A leucine on a loop, set between a strand and a helix, lies at the centre of this site on a penicillin-binding transpeptidase domain-containing protein from Bacillaceae. The binder directed against it is a nanobody of 117 residues. All structures and binding effects described here are computed predictions, and none is an experimental finding.

Target sequence: QSLPYAVAGKSGTAETGKTFHNEELINKWFAGYFPADAPRYALVVVELDCPGSLTVTNDVFYDLVQKIYEFDNRDRN

Starting nanobody: EVQLVESGGGLVQTGGSLRLSCTASGSLSSLNNMGWYRQVPGTQYELVAGILLFDRTKYEDSVKGRFTISRDNAKNTLYLQMNSLKPEDTGMYYCAGHNFRTASNSWGQGTQVTVSS

The predicted pose of the binder on its target:
């Protein structure tokens, strides 16, 4: 994954024991800090009771890192 | 609670097109991740196409390039455009959604798609 800030992060998936139309519902999270070598931000993304096929946790985390970078760099003057 | 109602299914010849619609009783924007599932009776539901947060889309490999998912929050409707239909696309198609805030899931009643050779 090519990101403008280097991220130190971890993800996880927990089974809930619940189903929804025969698909297992999961809790999925990604937590990290960036820039990894000089942290300025901590970010956690969580999806709760979500069908596994519809989860997007990691991609959302990475998209938010990109957006934060773009915000930080919008007015360089 | 958001209720979902699918429409647009029917009988179509191989190579034909259909557009499925899914209309919400409440605000569609409350469903952050949405998708279309399909099932041939006696089989597992499979996600055909999803439209997820930040308009990120995903598709089952067998439909890539032929199907397009989209949503129009102003019209309170999720769409699936199905082109170049094949007999193996036959099945019951369900609209589904997940609300991040309440951690709740919605599922429609289904609309039948039948593709004849």

Numbering runs sequentially along each chain, without an antibody scheme, and every mutation is in the binder. At the start, that leucine, target L54, is surrounded by binder Y37, L47 and L52. CDR2 meets the target helix from V56 to K67, while CDR3 follows the target strand from E47 to P51.

Round 1 combines N33I in CDR1 with R56Y in CDR2, and the predicted verdict is a greatly impaired binder. Binder N33 hydrogen-bonds to target E47 and the L54 backbone, while R56 forms salt bridges with target D59 and D63. Neither replacement offers the same chemistry, but the variant cannot be placed reliably, so its contacts are unknown.

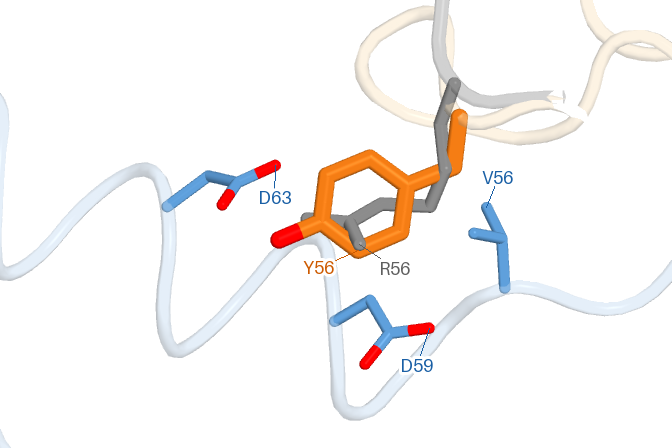
R56Y is overlaid on the earlier pose near target V56, D59 and D63, with the old side chain gray, the new one orange and target residues blue. In every panel, a dashed line is a polar contact in that particular model; the text counts only contacts that most of the models share.

Round 2 pairs R56E with N105H, and this variant is expected to bind far worse. Binder N105, in CDR3, rests against target F20 and P51 and hydrogen-bonds to the D49 backbone. No dependable complex emerges. Glutamate at 56 would plausibly repel the helix aspartates, although either mutation could be responsible.

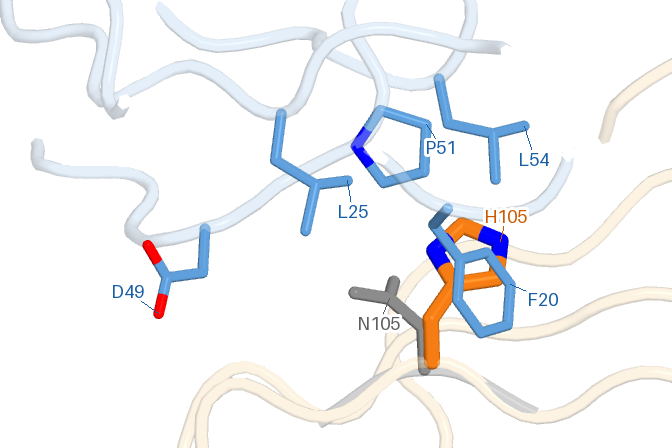
N105H is overlaid on the earlier pose near target F20, D49 and P51.

For predicted binding, G35K in round 3 is inconsequential and is not kept. The CDR1 glycine only grazes target L54, whereas lysine bonds to its backbone and forms a salt bridge with target E47. The pose shifts, however, and binder N33 loses its bonds to those same partners, suggesting an exchange with little net gain.

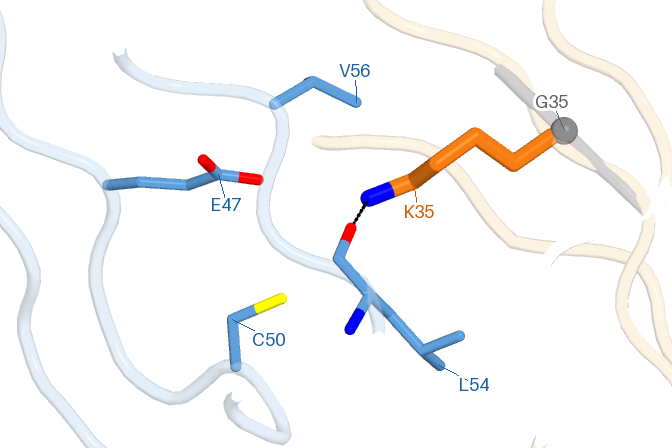
G35K appears near target E47 and L54, with the old binder overlaid on the new pose.

With N33I alone in round 4, modelled binding stays level, and the starting design remains the running best. Isoleucine trades the asparagine's hydrogen bonds for packing against target V56. As the binder shifts, its Y37 loses hydrogen bonds and CDR2 gains contact with the helix. This tolerance suggests that the loss in round 1 comes from R56Y or the combination.

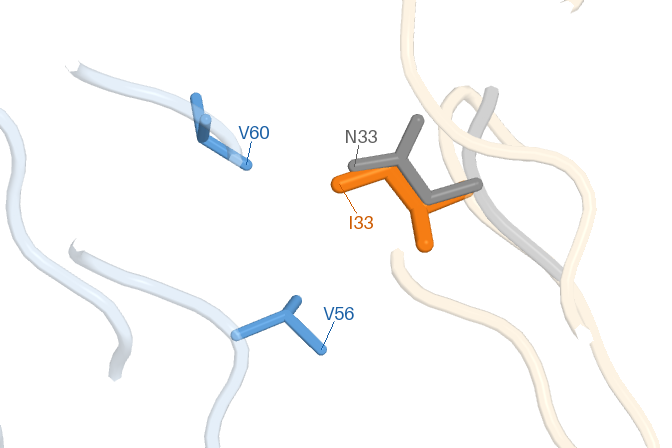
N33I appears near target V56 and V60, with the old binder overlaid on the new pose.

Round 5 introduces L52F and S106A, and the predicted verdict is an improved binder, which becomes the running best. Phenylalanine keeps the leucine's contacts with target L54 and V56, while position 106 in CDR3 stays at the fringe of target F20. Binder K58 loses its bond to the target S53 backbone. The ring may cover the hydrophobic patch more fully, but neither mutation is tested alone.

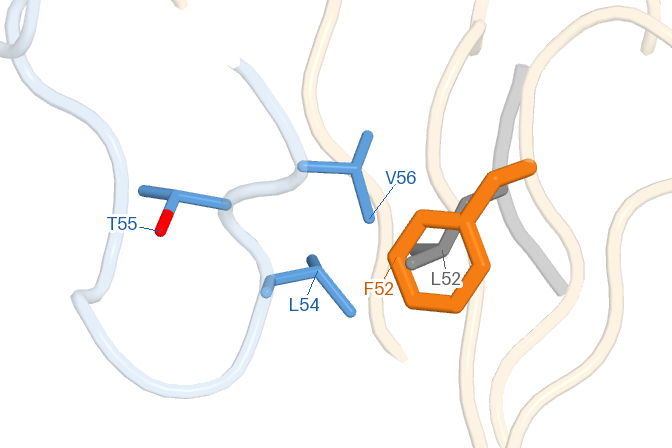
L52F is shown with target L54, T55 and V56.

The R56T variant of round 6 is expected to bind worse. In the running best, arginine lies along target D59 and forms a salt bridge with D63. Threonine manages only a hydrogen bond to D63, so both reach and positive charge probably matter.

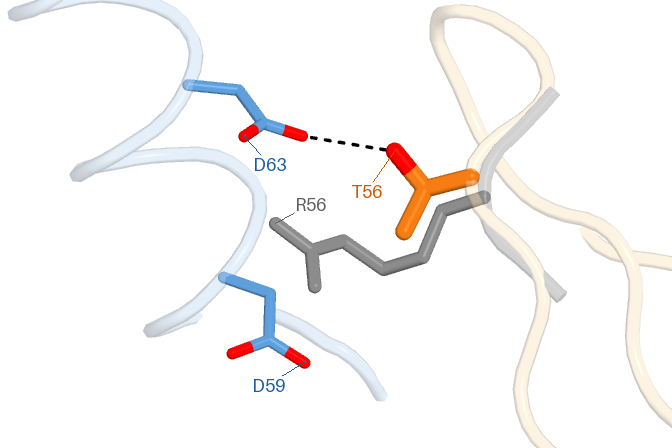
R56T is shown with target D59 and D63.

For predicted binding, combining F52M and R56S in round 7 is harmful. Methionine keeps target V56 but loses L54, and serine holds none of the arginine's contacts. Binder K58 recovers its backbone bond to target S53, apparently too little to compensate.

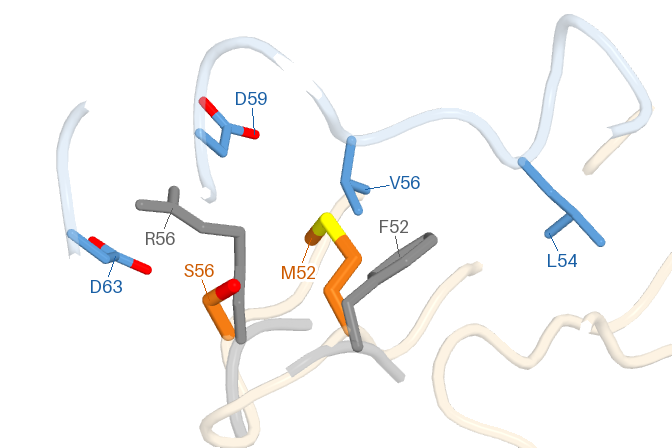
F52M and R56S are shown with target L54, V56, D59 and D63.

With G35P in round 8, computed binding falls sharply, and the variant has no trustworthy placement. The glycine has almost no target contact to lose, and lysine is tolerated here, so proline's constrained backbone is a likelier cause than size alone.

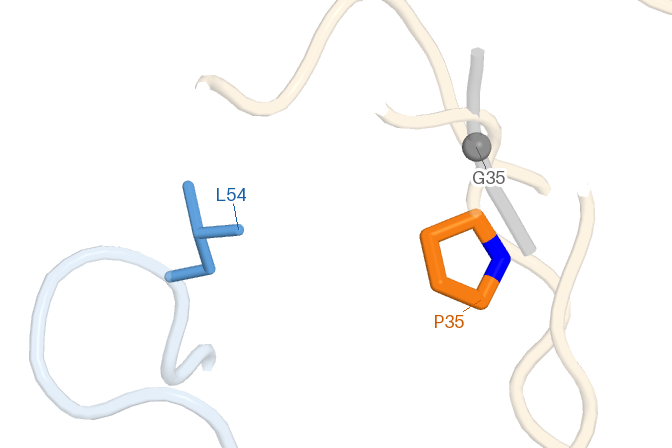
G35P is shown beside target L54.

Round 9 brings F54I in CDR2 and H98R in CDR3, for a predicted verdict of impaired binding. Binder F54 lies across target D63, L64 and K67, whereas isoleucine meets D59, V60 and D63. Arginine preserves the histidine's backbone bond to target L48 and its packing on C50, and adds contacts with D49 and L54. Meanwhile, the salt bridge of binder R56 moves from target D63 to D59. Lost aromatic coverage of the helix may outweigh the additions, though the two effects cannot be separated.

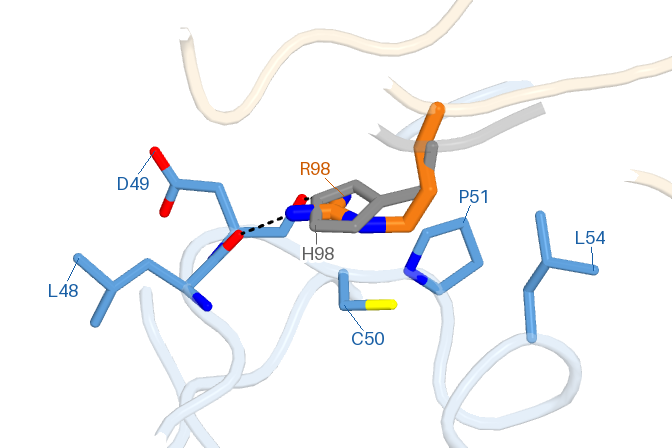
H98R is shown with target L48, D49, C50 and L54.

Round 10 makes F52I, and this variant is expected to bind far worse. Phenylalanine covers target L54 and V56, but isoleucine yields no reliable arrangement. A side chain that branches next to the backbone may fit poorly here, however hydrophobic it is.

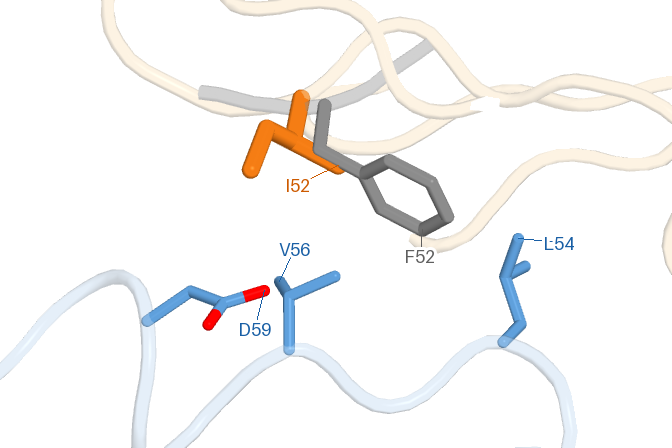
F52I is shown with target L54, V56 and D59.

For predicted binding, F100P in round 11 is beneficial, and it joins the running best. The CDR3 phenylalanine leans on target E47, while proline makes no lasting target contact. The contacts do not explain the gain, although proline might steady the loop.

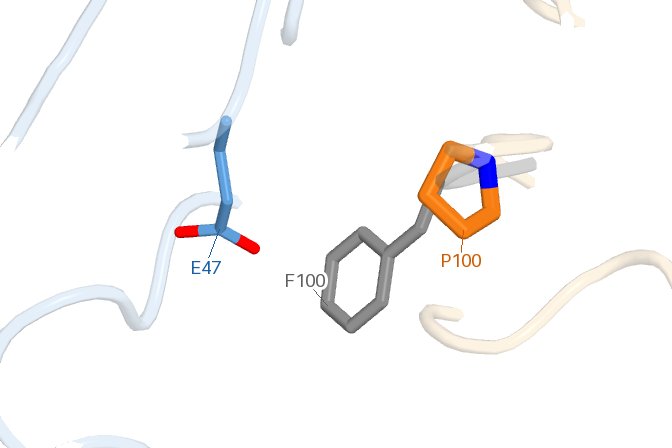
F100P is shown beside target E47.

With H98L and N105L in round 12, modelled binding falls steeply, leaving the binder's position uncertain. The original side chains hydrogen-bond to the backbone of target L48 and D49, respectively. Leucine side chains cannot do so, which plausibly loosens CDR3 from the strand.

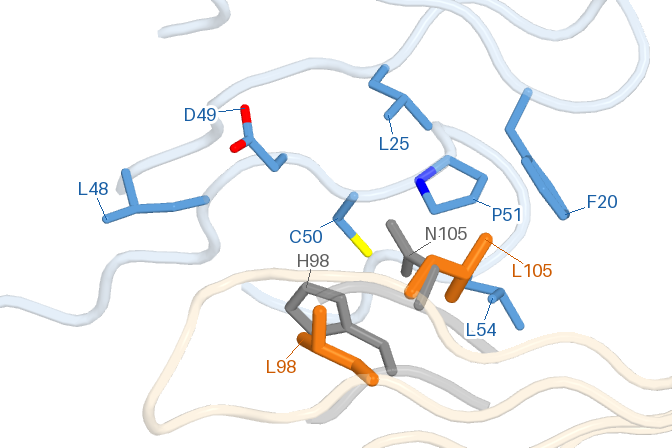
H98L and N105L are shown with target F20, L48, D49, C50 and P51.

Round 13 joins G35D to G97W in CDR3, and the predicted verdict is a severely impaired binder. Both glycines just brush target L54, and the variant finds no convincing fit. Tryptophan may crowd that leucine, or aspartate may repel target E47, which lysine reaches from the same position.

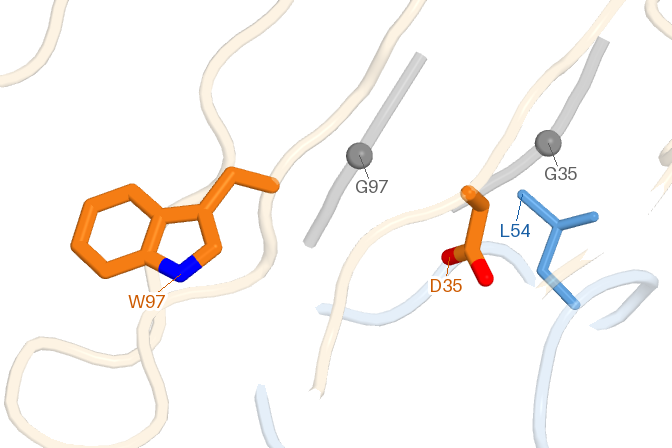
G35D and G97W are shown beside target L54.

The F52V variant of round 14 is expected to bind much worse. Valine still touches target V56 but no longer reaches L54. Together with the isoleucine result, this suggests that the position disfavors β-branched side chains and needs enough length to span both target residues.

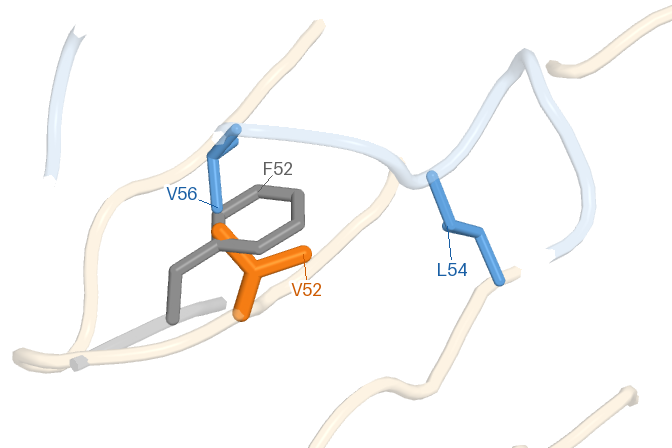
F52V is shown with target L54 and V56.

For predicted binding, R56N with N105Y in round 15 is very harmful. Asparagine cannot keep the salt bridge to target D63, and tyrosine may be too large for the space beside target F20 and P51. No credible complex is available to distinguish these explanations.

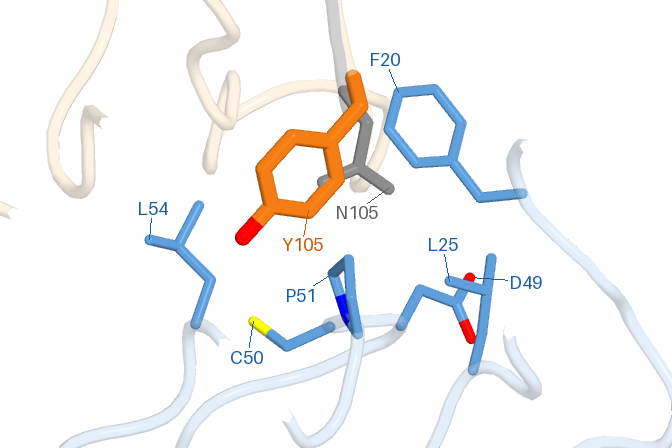
N105Y is shown with target F20, D49 and P51.

With M34W in CDR1 and A106F in round 16, computed binding rises, and both mutations enter the running best. Before and after, position 34 only skims target L54, and position 106 target F20. Binder R56 does regain its salt bridge with target D59. The larger residues may act indirectly by adjusting the loops, but neither can be credited individually.

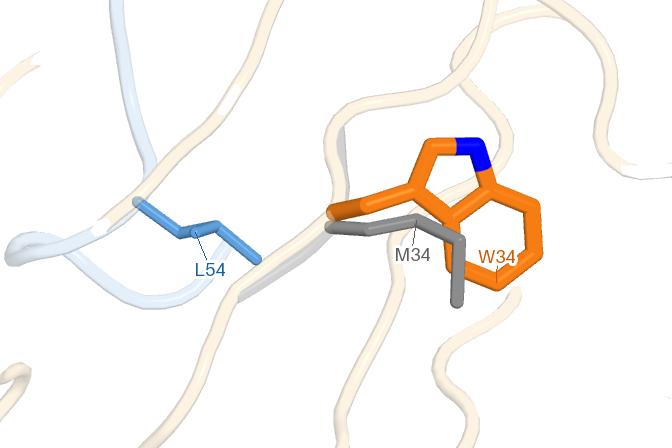
M34W is shown beside target L54.

Round 17 tests N105Y alone, and the predicted verdict is a greatly impaired binder with no well-defined pose. This mutation therefore suffices for a large loss even with binder R56 intact. Tyrosine probably cannot fit against target F20 and P51 while bonding to the D49 backbone as asparagine does.

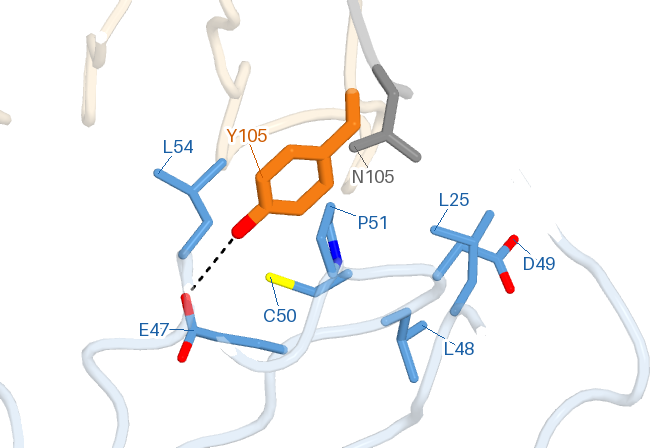
N105Y is shown with target L25, L54 and the strand from E47 to P51.

The best design overall comes from round 16. It carries M34W, L52F, F100P and S106F relative to the start and is predicted to bind far better.

Final nanobody: EVQLVESGGGLVQTGGSLRLSCTASGSLSSLNNWGWYRQVPGTQYELVAGIFLFDRTKYEDSVKGRFTISRDNAKNTLYLQMNSLKPEDTGMYYCAGHNPRTASNFWGQGTQVTVSS

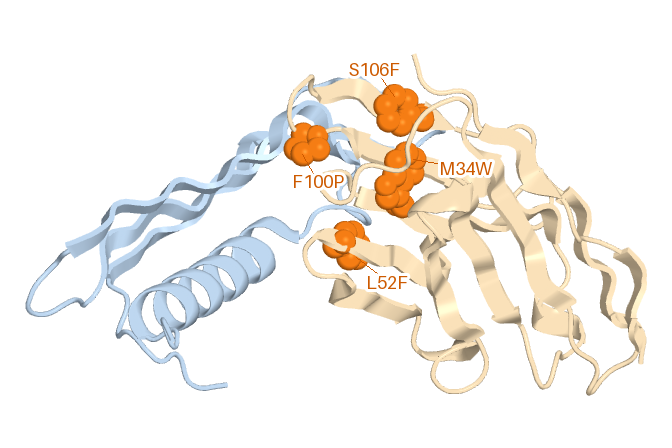
The final complex has the target in pale blue and the binder in pale orange, with side chains that differ from the start as orange spheres.

The predictions favor a binder that covers target L54 and V56 with phenylalanine at 52 and meets the helix aspartates with arginine at 56. Along the target strand they favor side chains that hydrogen-bond to backbone, most clearly a compact asparagine at 105. Binder H98 on the strand and F54 on the helix also appear worth keeping, though the evidence comes only from paired mutations. Binder Y37, Y45, L47, L53, K58, A103 and W107 supply further, untested contacts, while N33 can give way to isoleucine. At the margins, the predictions favor proline at 100 and the aromatic pair at 34 and 106. They disfavor β-branching at 52, loss of the long cationic side chain at 56, tyrosine at 105, proline at 35, and aspartate at 35 combined with tryptophan at 97.